The target was a DUF2158 domain-containing protein from Acinetobacter.

Target sequence: MGIQAEVSFQPGDVVKLKSGGVKMTVSHQTSADSYFCVWFNKNDDLQSTTVKVNVLEACKEPERSQAAPLKTQHSW

Starting nanobody, numbered sequentially along the chain: QVQLVESGGGLVQAGGSLRLSCAASGSISSGYYVGWYRQAPGKQRELVATILLGSSISYADSVKGRFTISRDNAKNTVYLQMNSLKPEDTAVYYCRHVDFLLHYMESYWGQGTQVTVSS

A model of the two together, with the target as the first chain:
């Protein structure tokens, strides 16, 4: 990919590192290029980290344009 | 400092309902995670229901369709409506509130309220 787009996230967005790994939820921006992200580990402990936007990508949920869920899809 | 006080537990027959409340006192910042956990005798504490960032709700599979978590921001109170209760729901229920600050989290737990479901 030869084009770099400016990326920004909103509170509630689900993201992961571009290299893979655990899905995280964006809480808020901590600086011009960084976000505070949270997730649950295997023991249901809430974790957090600050991550630069350039290493994050949005997690793809199955496309929802076809049907609305009956319950919140983002249940942990 | 935030202090959490749970209430609404008690003894109920199977098939019955209870509503748990978790009232928070003190100042609460902008970040939000509220959750209910439970621990039965001899078992690990398990996550039951959560609200993340005021809007993302999730439930443990064992309670989906029976329990509903909700929040009244004006009263600074989180609720757990428990319907169709089963003996397996017997546990001490704890509420948890986590504030997301700029660079860290602060976590608070209640002391718990007993729920006992008789057959």
């Amino acid at each position: 990919m030869g084009i770099q787009a400016e990326v920004s996230f909103q509170p509630g967005d689900v993201v992961k590192l571009k290299s893979g790994g655990v899905k995280m939820t964006v809480s808020h921006q901590t600086s011009a290029d960084s976000y505070f992200c949270v997730w649950f580990n295997k023991n249901d402990d809430l974790q957090s980290t600050t991550v630069k936007v350039n290493v994050l990508e949005a997690c793809k949920e199955p496309e929802r344009s076809q049907a609305a869920p009956l319950k919140t899809q983002h249940s942990w | 400092q935030v202090q959490l006080v749970e209430s609404g537990g008690g003894l109920v027959q199977a098939g019955g309902s209870l509503r748990l409340s978790c009232a928070a006192s003190g100042s609460i910042s902008s970040g939000y995670y509220v959750g209910w956990y439970r621990q039965a005798p001899g078992k690990q504490r398990e996550l039951v229901a959560t609200i993340l960032l005021g809007s993302s709700i999730s439930y443990a599979d064992s309670v989906k369709g029976r329990f509903t978590i909700s929040r009244d921001n004006a009263k600074n109170t989180v609720y757990l409506q428990m319907n169709s209760l089963k003996p397996e729901d017997t546990a001490v229920y704890y509420c948890r509130h986590v504030d997301f600050l700029l660079h860290y989290m602060e976590s608070y737990w209640g002391q718990g309220t007993q729920v006992t479901v008789s057959s």

All structures and binding effects described here were predicted by computer, not measured in a laboratory.

## Variant 1

The CDR3 pair p.Phe100Val/p.Leu101Gln underperformed the starting design in silico. The nanobody's Phe100 had rested against target Ser27, Phe36, Val38 and Leu46, while Leu101 made a backbone hydrogen bond to target His28. The variant could not be placed reliably. Valine may be too small to span that patch, though either edit could have been responsible.

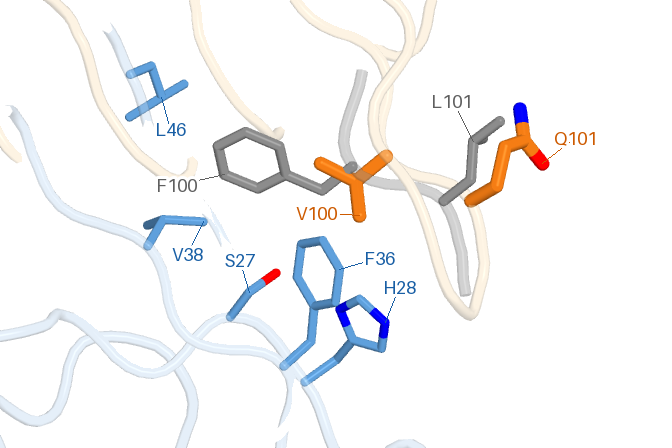
The p.Phe100Val/p.Leu101Gln edits near target Ser27, His28, Phe36, Val38 and Leu46, with old side chains gray, new ones orange and target residues blue. Dashes in these pictures mark polar contacts in a single prediction; the discussion ignores those that don't recur across predictions.

## Variant 2

Also in CDR3, p.Arg96Glu/p.Leu101Thr underperformed by a wide margin in silico. Arg96 had only grazed target Leu46, and Leu101 had bonded to target His28. No dependable binding arrangement emerged, so the charge reversal and the β-branched threonine could not be judged separately.

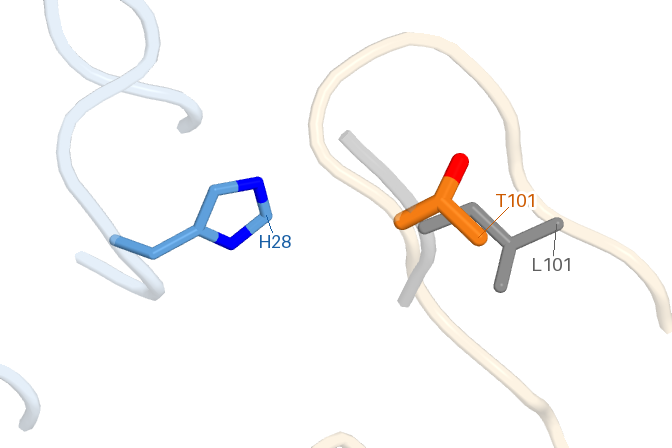
The p.Leu101Thr edit beside target His28, with the variant overlaid on the earlier pose.

## Variant 3

With p.Leu52Phe/p.Tyr104Arg, the nanobody underperformed in silico. Leu52 in CDR2 had nestled against target Thr25 and Val38, and Tyr104 in CDR3 had brushed target Phe36. The new complex was too uncertain to read. A bulkier ring at 52 or a charge at 104 might each have suited these uncharged surfaces poorly.

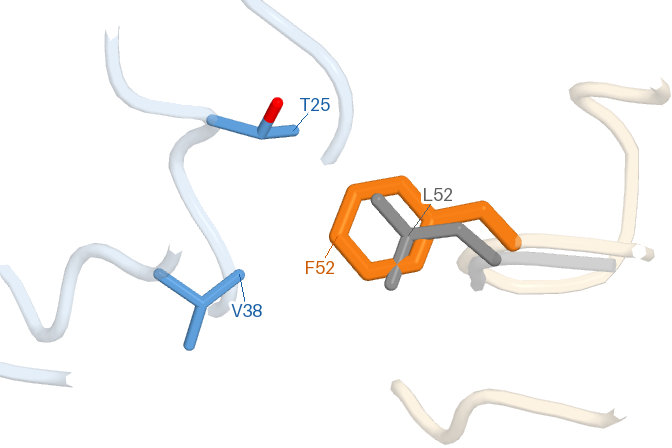
The p.Leu52Phe edit beside target Thr25 and Val38.

## Variant 4

The CDR2 edit p.Tyr59Asp performed about as well as the starting design in silico and was not kept. Tyr59 had barely reached target Trp76, and aspartate made no lasting contact, suggesting that this position contributed little.

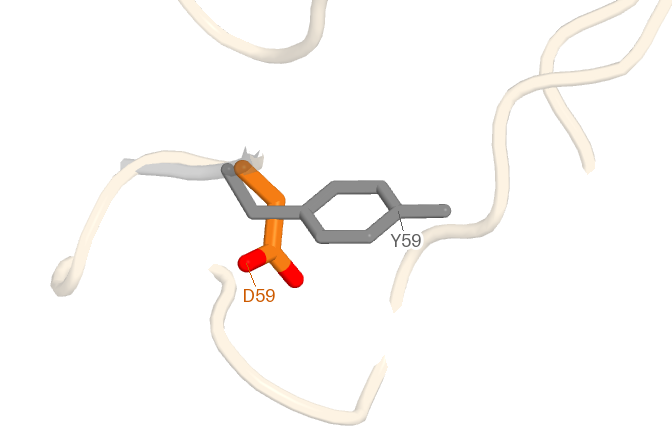
The p.Tyr59Asp edit, with the old binder overlaid on the new pose and no target residue close enough to draw.

## Variant 5

Next came p.Phe100Tyr, which heavily underperformed in silico. Adding a single hydroxyl to the CDR3 ring left the nanobody without a credible placement. The largely nonpolar patch around target Phe36, Val38 and Leu46 may have offered that group neither room nor a hydrogen-bond partner.

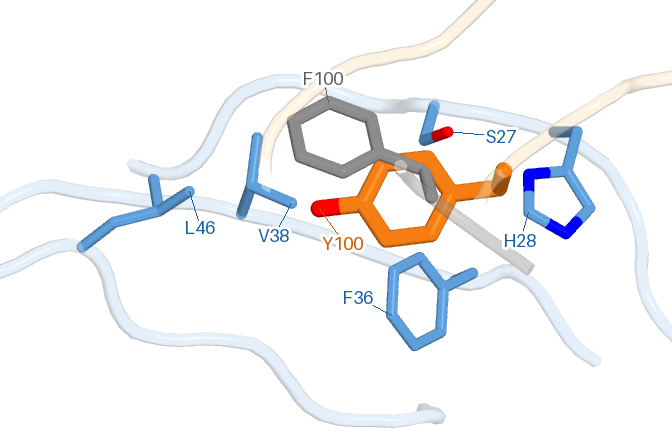
The p.Phe100Tyr edit among target Ser27, His28, Phe36, Val38 and Leu46.

## Variant 6

The pair p.Tyr33Phe/p.Ser56Ile outperformed the starting design in silico and became the working design. In CDR1, Phe33 lay against target Phe40 and Leu46 as tyrosine had, but without the polar hydroxyl. In CDR2, Ile56 lightly touched target Gly12, where serine had made no consistent contact.

The nanobody also shifted. Its framework Tyr37 now leaned on target Asp44 and hydrogen-bonded to that residue's backbone, while framework Leu47 gained a backbone hydrogen bond to the same aspartate. These contacts plausibly helped, but neither edit could be credited alone.

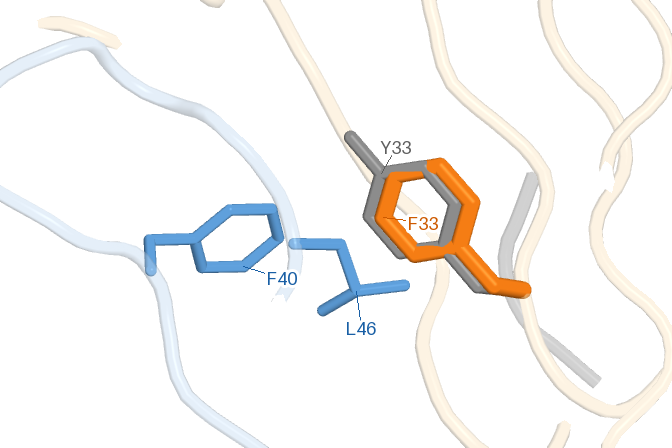
The p.Tyr33Phe edit beside target Phe40 and Leu46.

## Variant 7

Against the new working design, p.Leu53Val/p.Leu102Ser underperformed badly in silico. Leu53 in CDR2 had covered target Pro11 and Ser27. Leu102 in CDR3 had sat against target Thr30 and made a backbone hydrogen bond to His28. Both edits removed nonpolar bulk, which may explain why no trustworthy pose was found.

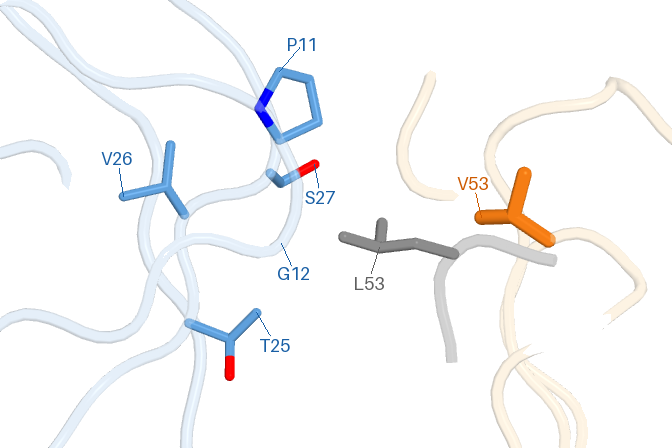
The p.Leu53Val edit near target Pro11, Gly12, Thr25, Val26 and Ser27, with the variant overlaid on the earlier pose.

## Variant 8

In silico, p.Arg96Phe underperformed the working design. The arginine's faint contact with target Leu46 disappeared, phenylalanine found no stable replacement, and the pose moved. So small a loss hardly explained the result; arginine may instead have helped to shape the base of CDR3.

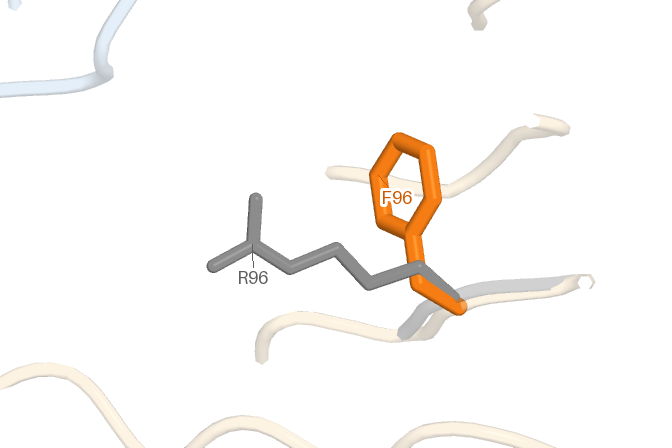
The p.Arg96Phe edit, with the old binder overlaid on the new pose and no target residue close enough to draw.

## Variant 9

The CDR2 edit p.Leu52Arg underperformed severely in silico. It put a long, charged side chain where leucine had met target Thr25 and Val38, and the nanobody's placement became unreliable. Together with the earlier variant carrying phenylalanine here, this suggested a site suited to a compact nonpolar residue.

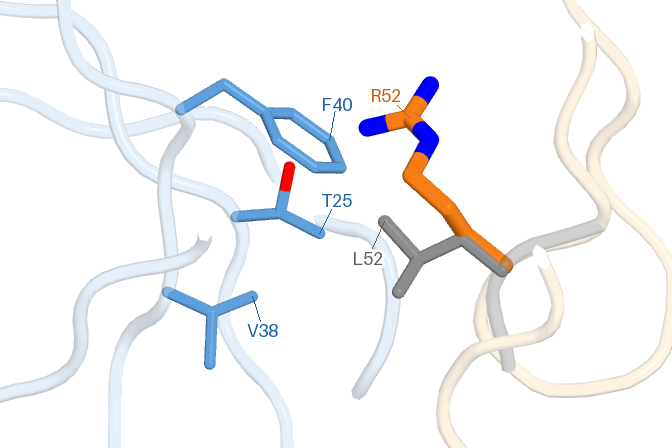
The p.Leu52Arg edit near target Thr25, Val38 and Phe40, with the variant overlaid on the earlier pose.

## Variant 10

In CDR1, p.Gly31His outperformed the working design in silico and was carried forward with Phe33 and Ile56. Glycine, lacking a side chain, had made no steady contact. After a shift in pose, the histidine ring rested against target His28, which CDR3 already held through backbone hydrogen bonds. Engaging that residue from a second loop probably contributed to the gain.

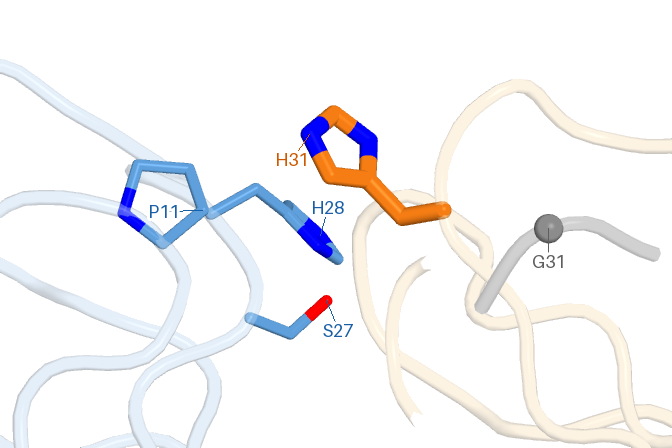
The p.Gly31His edit near target Pro11, Ser27 and His28, with the old binder overlaid on the new pose.

## Variant 11

The CDR3 edit p.Val98Leu underperformed by a large margin in silico. Leucine still met target Leu46, as valine had, but the nanobody moved and its Leu47 lost the backbone hydrogen bond to target Asp44. One extra carbon may have been enough to push a close-fitting interface out of alignment.

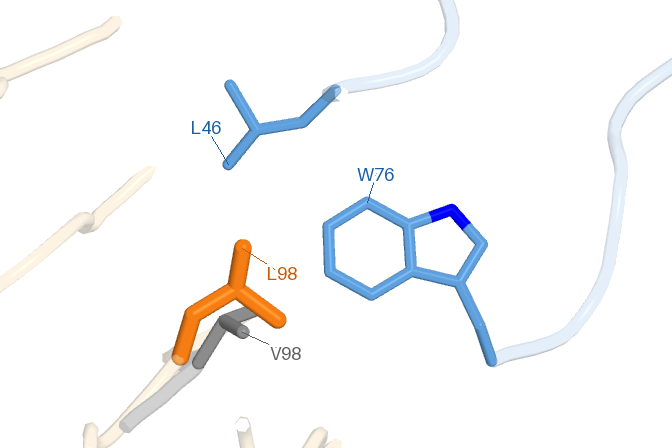
The p.Val98Leu edit near target Leu46 and Trp76, with the old binder overlaid on the new pose.

## Variant 12

Carrying p.Tyr104Ile in CDR3, the nanobody underperformed in silico. Tyrosine and isoleucine both just skimmed target Phe36, so the contacts did not account for the difference.

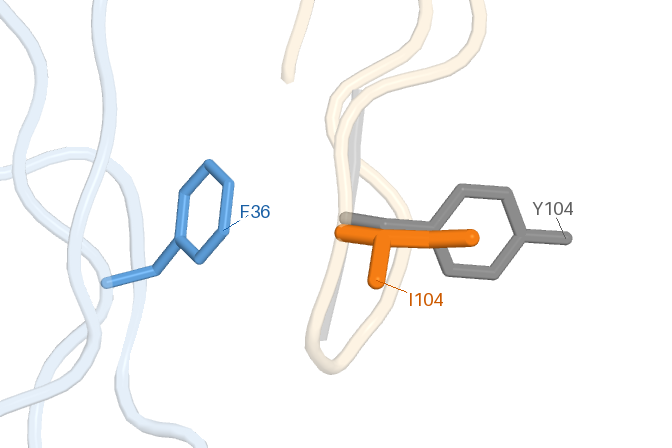
The p.Tyr104Ile edit beside target Phe36.

## Variant 13

The edit p.Leu101Gly underperformed the working design in silico. The backbone hydrogen bond to target His28 survived, and in the shifted pose the nanobody's Leu52 regained a contact with target Val38 that the working design had by then lost. The contacts thus offered no clear cause, although glycine may have made CDR3 too flexible.

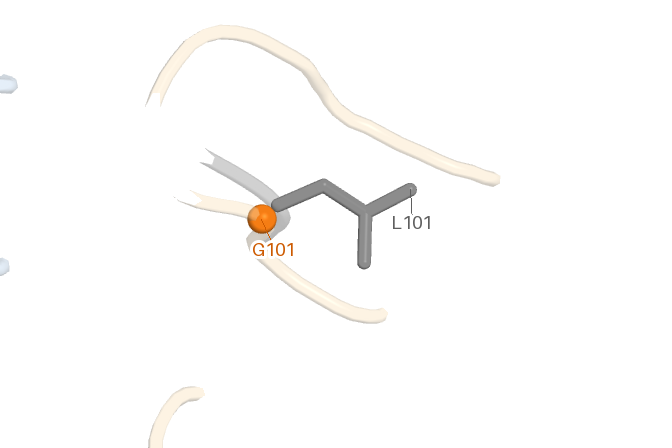
The p.Leu101Gly edit, with the old binder overlaid on the new pose and no target residue close enough to draw.

## Variant 14

Combining CDR2 and CDR3 edits, p.Ser58Gln/p.Phe100Ile underperformed in silico. Neither serine nor glutamine at 58 engaged the target consistently. Ile100 kept the contact with target Phe36 but gave up Ser27, Val38 and Leu46. The nanobody's Leu52 picked up Val38, apparently too little to compensate.

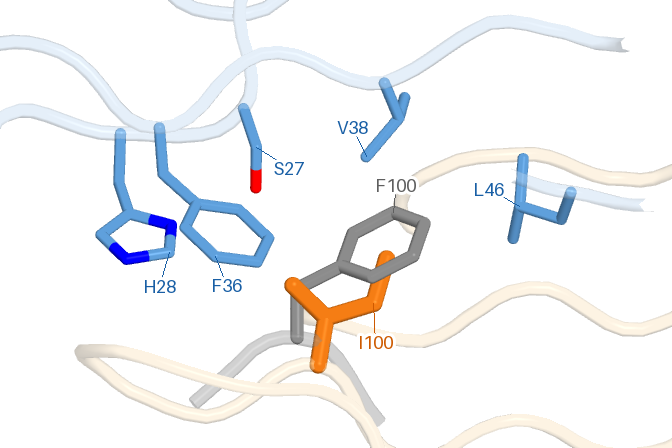
The p.Phe100Ile edit among target Ser27, His28, Phe36, Val38 and Leu46.

## Variant 15

The adjacent CDR3 edits p.Leu101Phe/p.Leu102Phe greatly underperformed in silico. Both positions retained their backbone hydrogen bonds to target His28, and Phe102 still lay against target Thr30. However, the neighboring Phe100 lost touch with target Ser27. The two added rings may have distorted the loop, though that one lost contact seemed small for so large a drop.

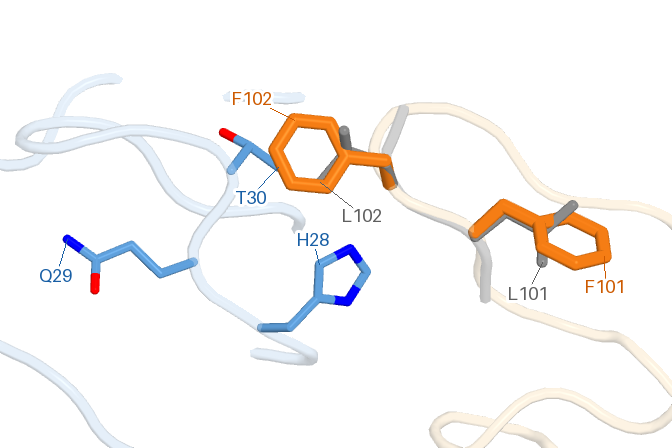
The p.Leu101Phe/p.Leu102Phe edits near target His28, Gln29 and Thr30.

## Variant 16

The pair p.His31Tyr/p.Leu102Asn underperformed the working design in silico. As the pose changed, position 31 in CDR1 traded its contact with target His28 for a glancing one with Pro11. In CDR3, the polar Asn102 kept neither leucine's contact with target Thr30 nor its backbone bond to His28. Both loops had loosened their hold on His28, a likely cost that could not be divided between the edits.

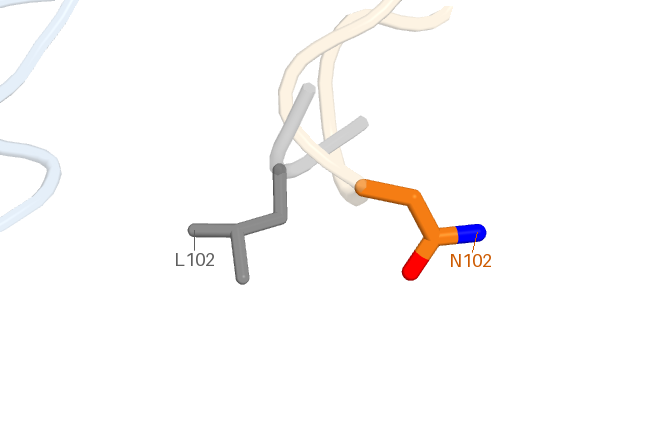
The p.Leu102Asn edit, with the old binder overlaid on the new pose and no target residue close enough to draw.

## Variant 17

Tested alone, p.Phe100Ile underperformed in silico. Isoleucine again reached only target Phe36, while the nanobody's Leu52 gained Val38 and its His31 lost His28. The edit was therefore costly even without Gln58, probably because a branched aliphatic side chain could not cover the same area as a flat ring.

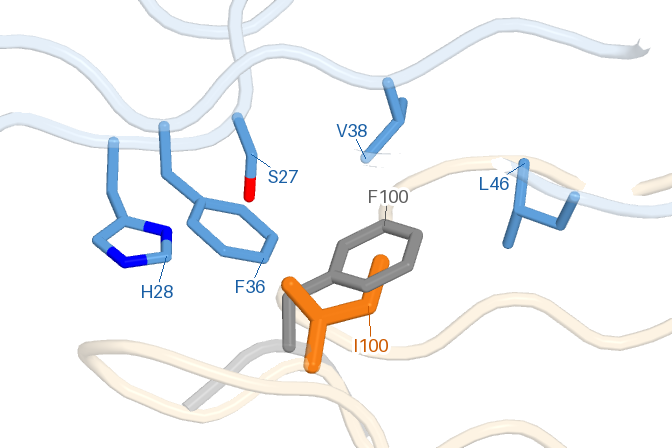
The p.Phe100Ile edit on its own, near target Ser27, His28, Phe36, Val38 and Leu46.

## The resulting design

The best design overall was variant 10, carrying p.Gly31His/p.Tyr33Phe/p.Ser56Ile. It far outperformed the starting nanobody in silico, although its predicted interface was only moderately confident.

Final sequence: QVQLVESGGGLVQAGGSLRLSCAASGSISSHYFVGWYRQAPGKQRELVATILLGSIISYADSVKGRFTISRDNAKNTVYLQMNSLKPEDTAVYYCRHVDFLLHYMESYWGQGTQVTVSS

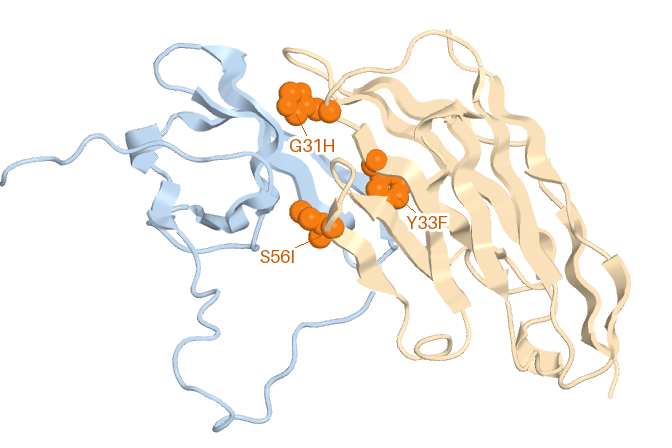
The whole final complex, with the target pale blue, the binder pale orange and side chains that differ from the start as orange spheres.

## What this target wants

The predictions favored nonpolar side chains of the right size across the target's strands. The nanobody's Phe100 was central, spanning target Ser27, Phe36, Val38 and Leu46. Around it, Val98 met Leu46, Phe33 covered Phe40 and Leu46, and the untested Met105 lay along Phe36, Leu46, Gln47 and Ser48. In CDR2, Leu52 sat on target Thr25, Leu53 on Pro11 and Ser27, and Ile56 on Gly12. Phe33 and Ile56 were supported only as a pair.

The predictions also favored two hydrogen-bonded anchors. Target His28 was held by the backbones of Leu101 and Leu102 and by the ring of His31, while target Asp44 was held by framework Tyr37 and Leu47.

They disfavored a hydroxyl or a smaller aliphatic residue at binder position 100, extra bulk at 98, arginine at 52, glycine at 101, and paired aromatics at 101 and 102. Arg96 and Tyr104 were best left alone despite their faint contacts, whereas position 59 tolerated aspartate with no predicted benefit.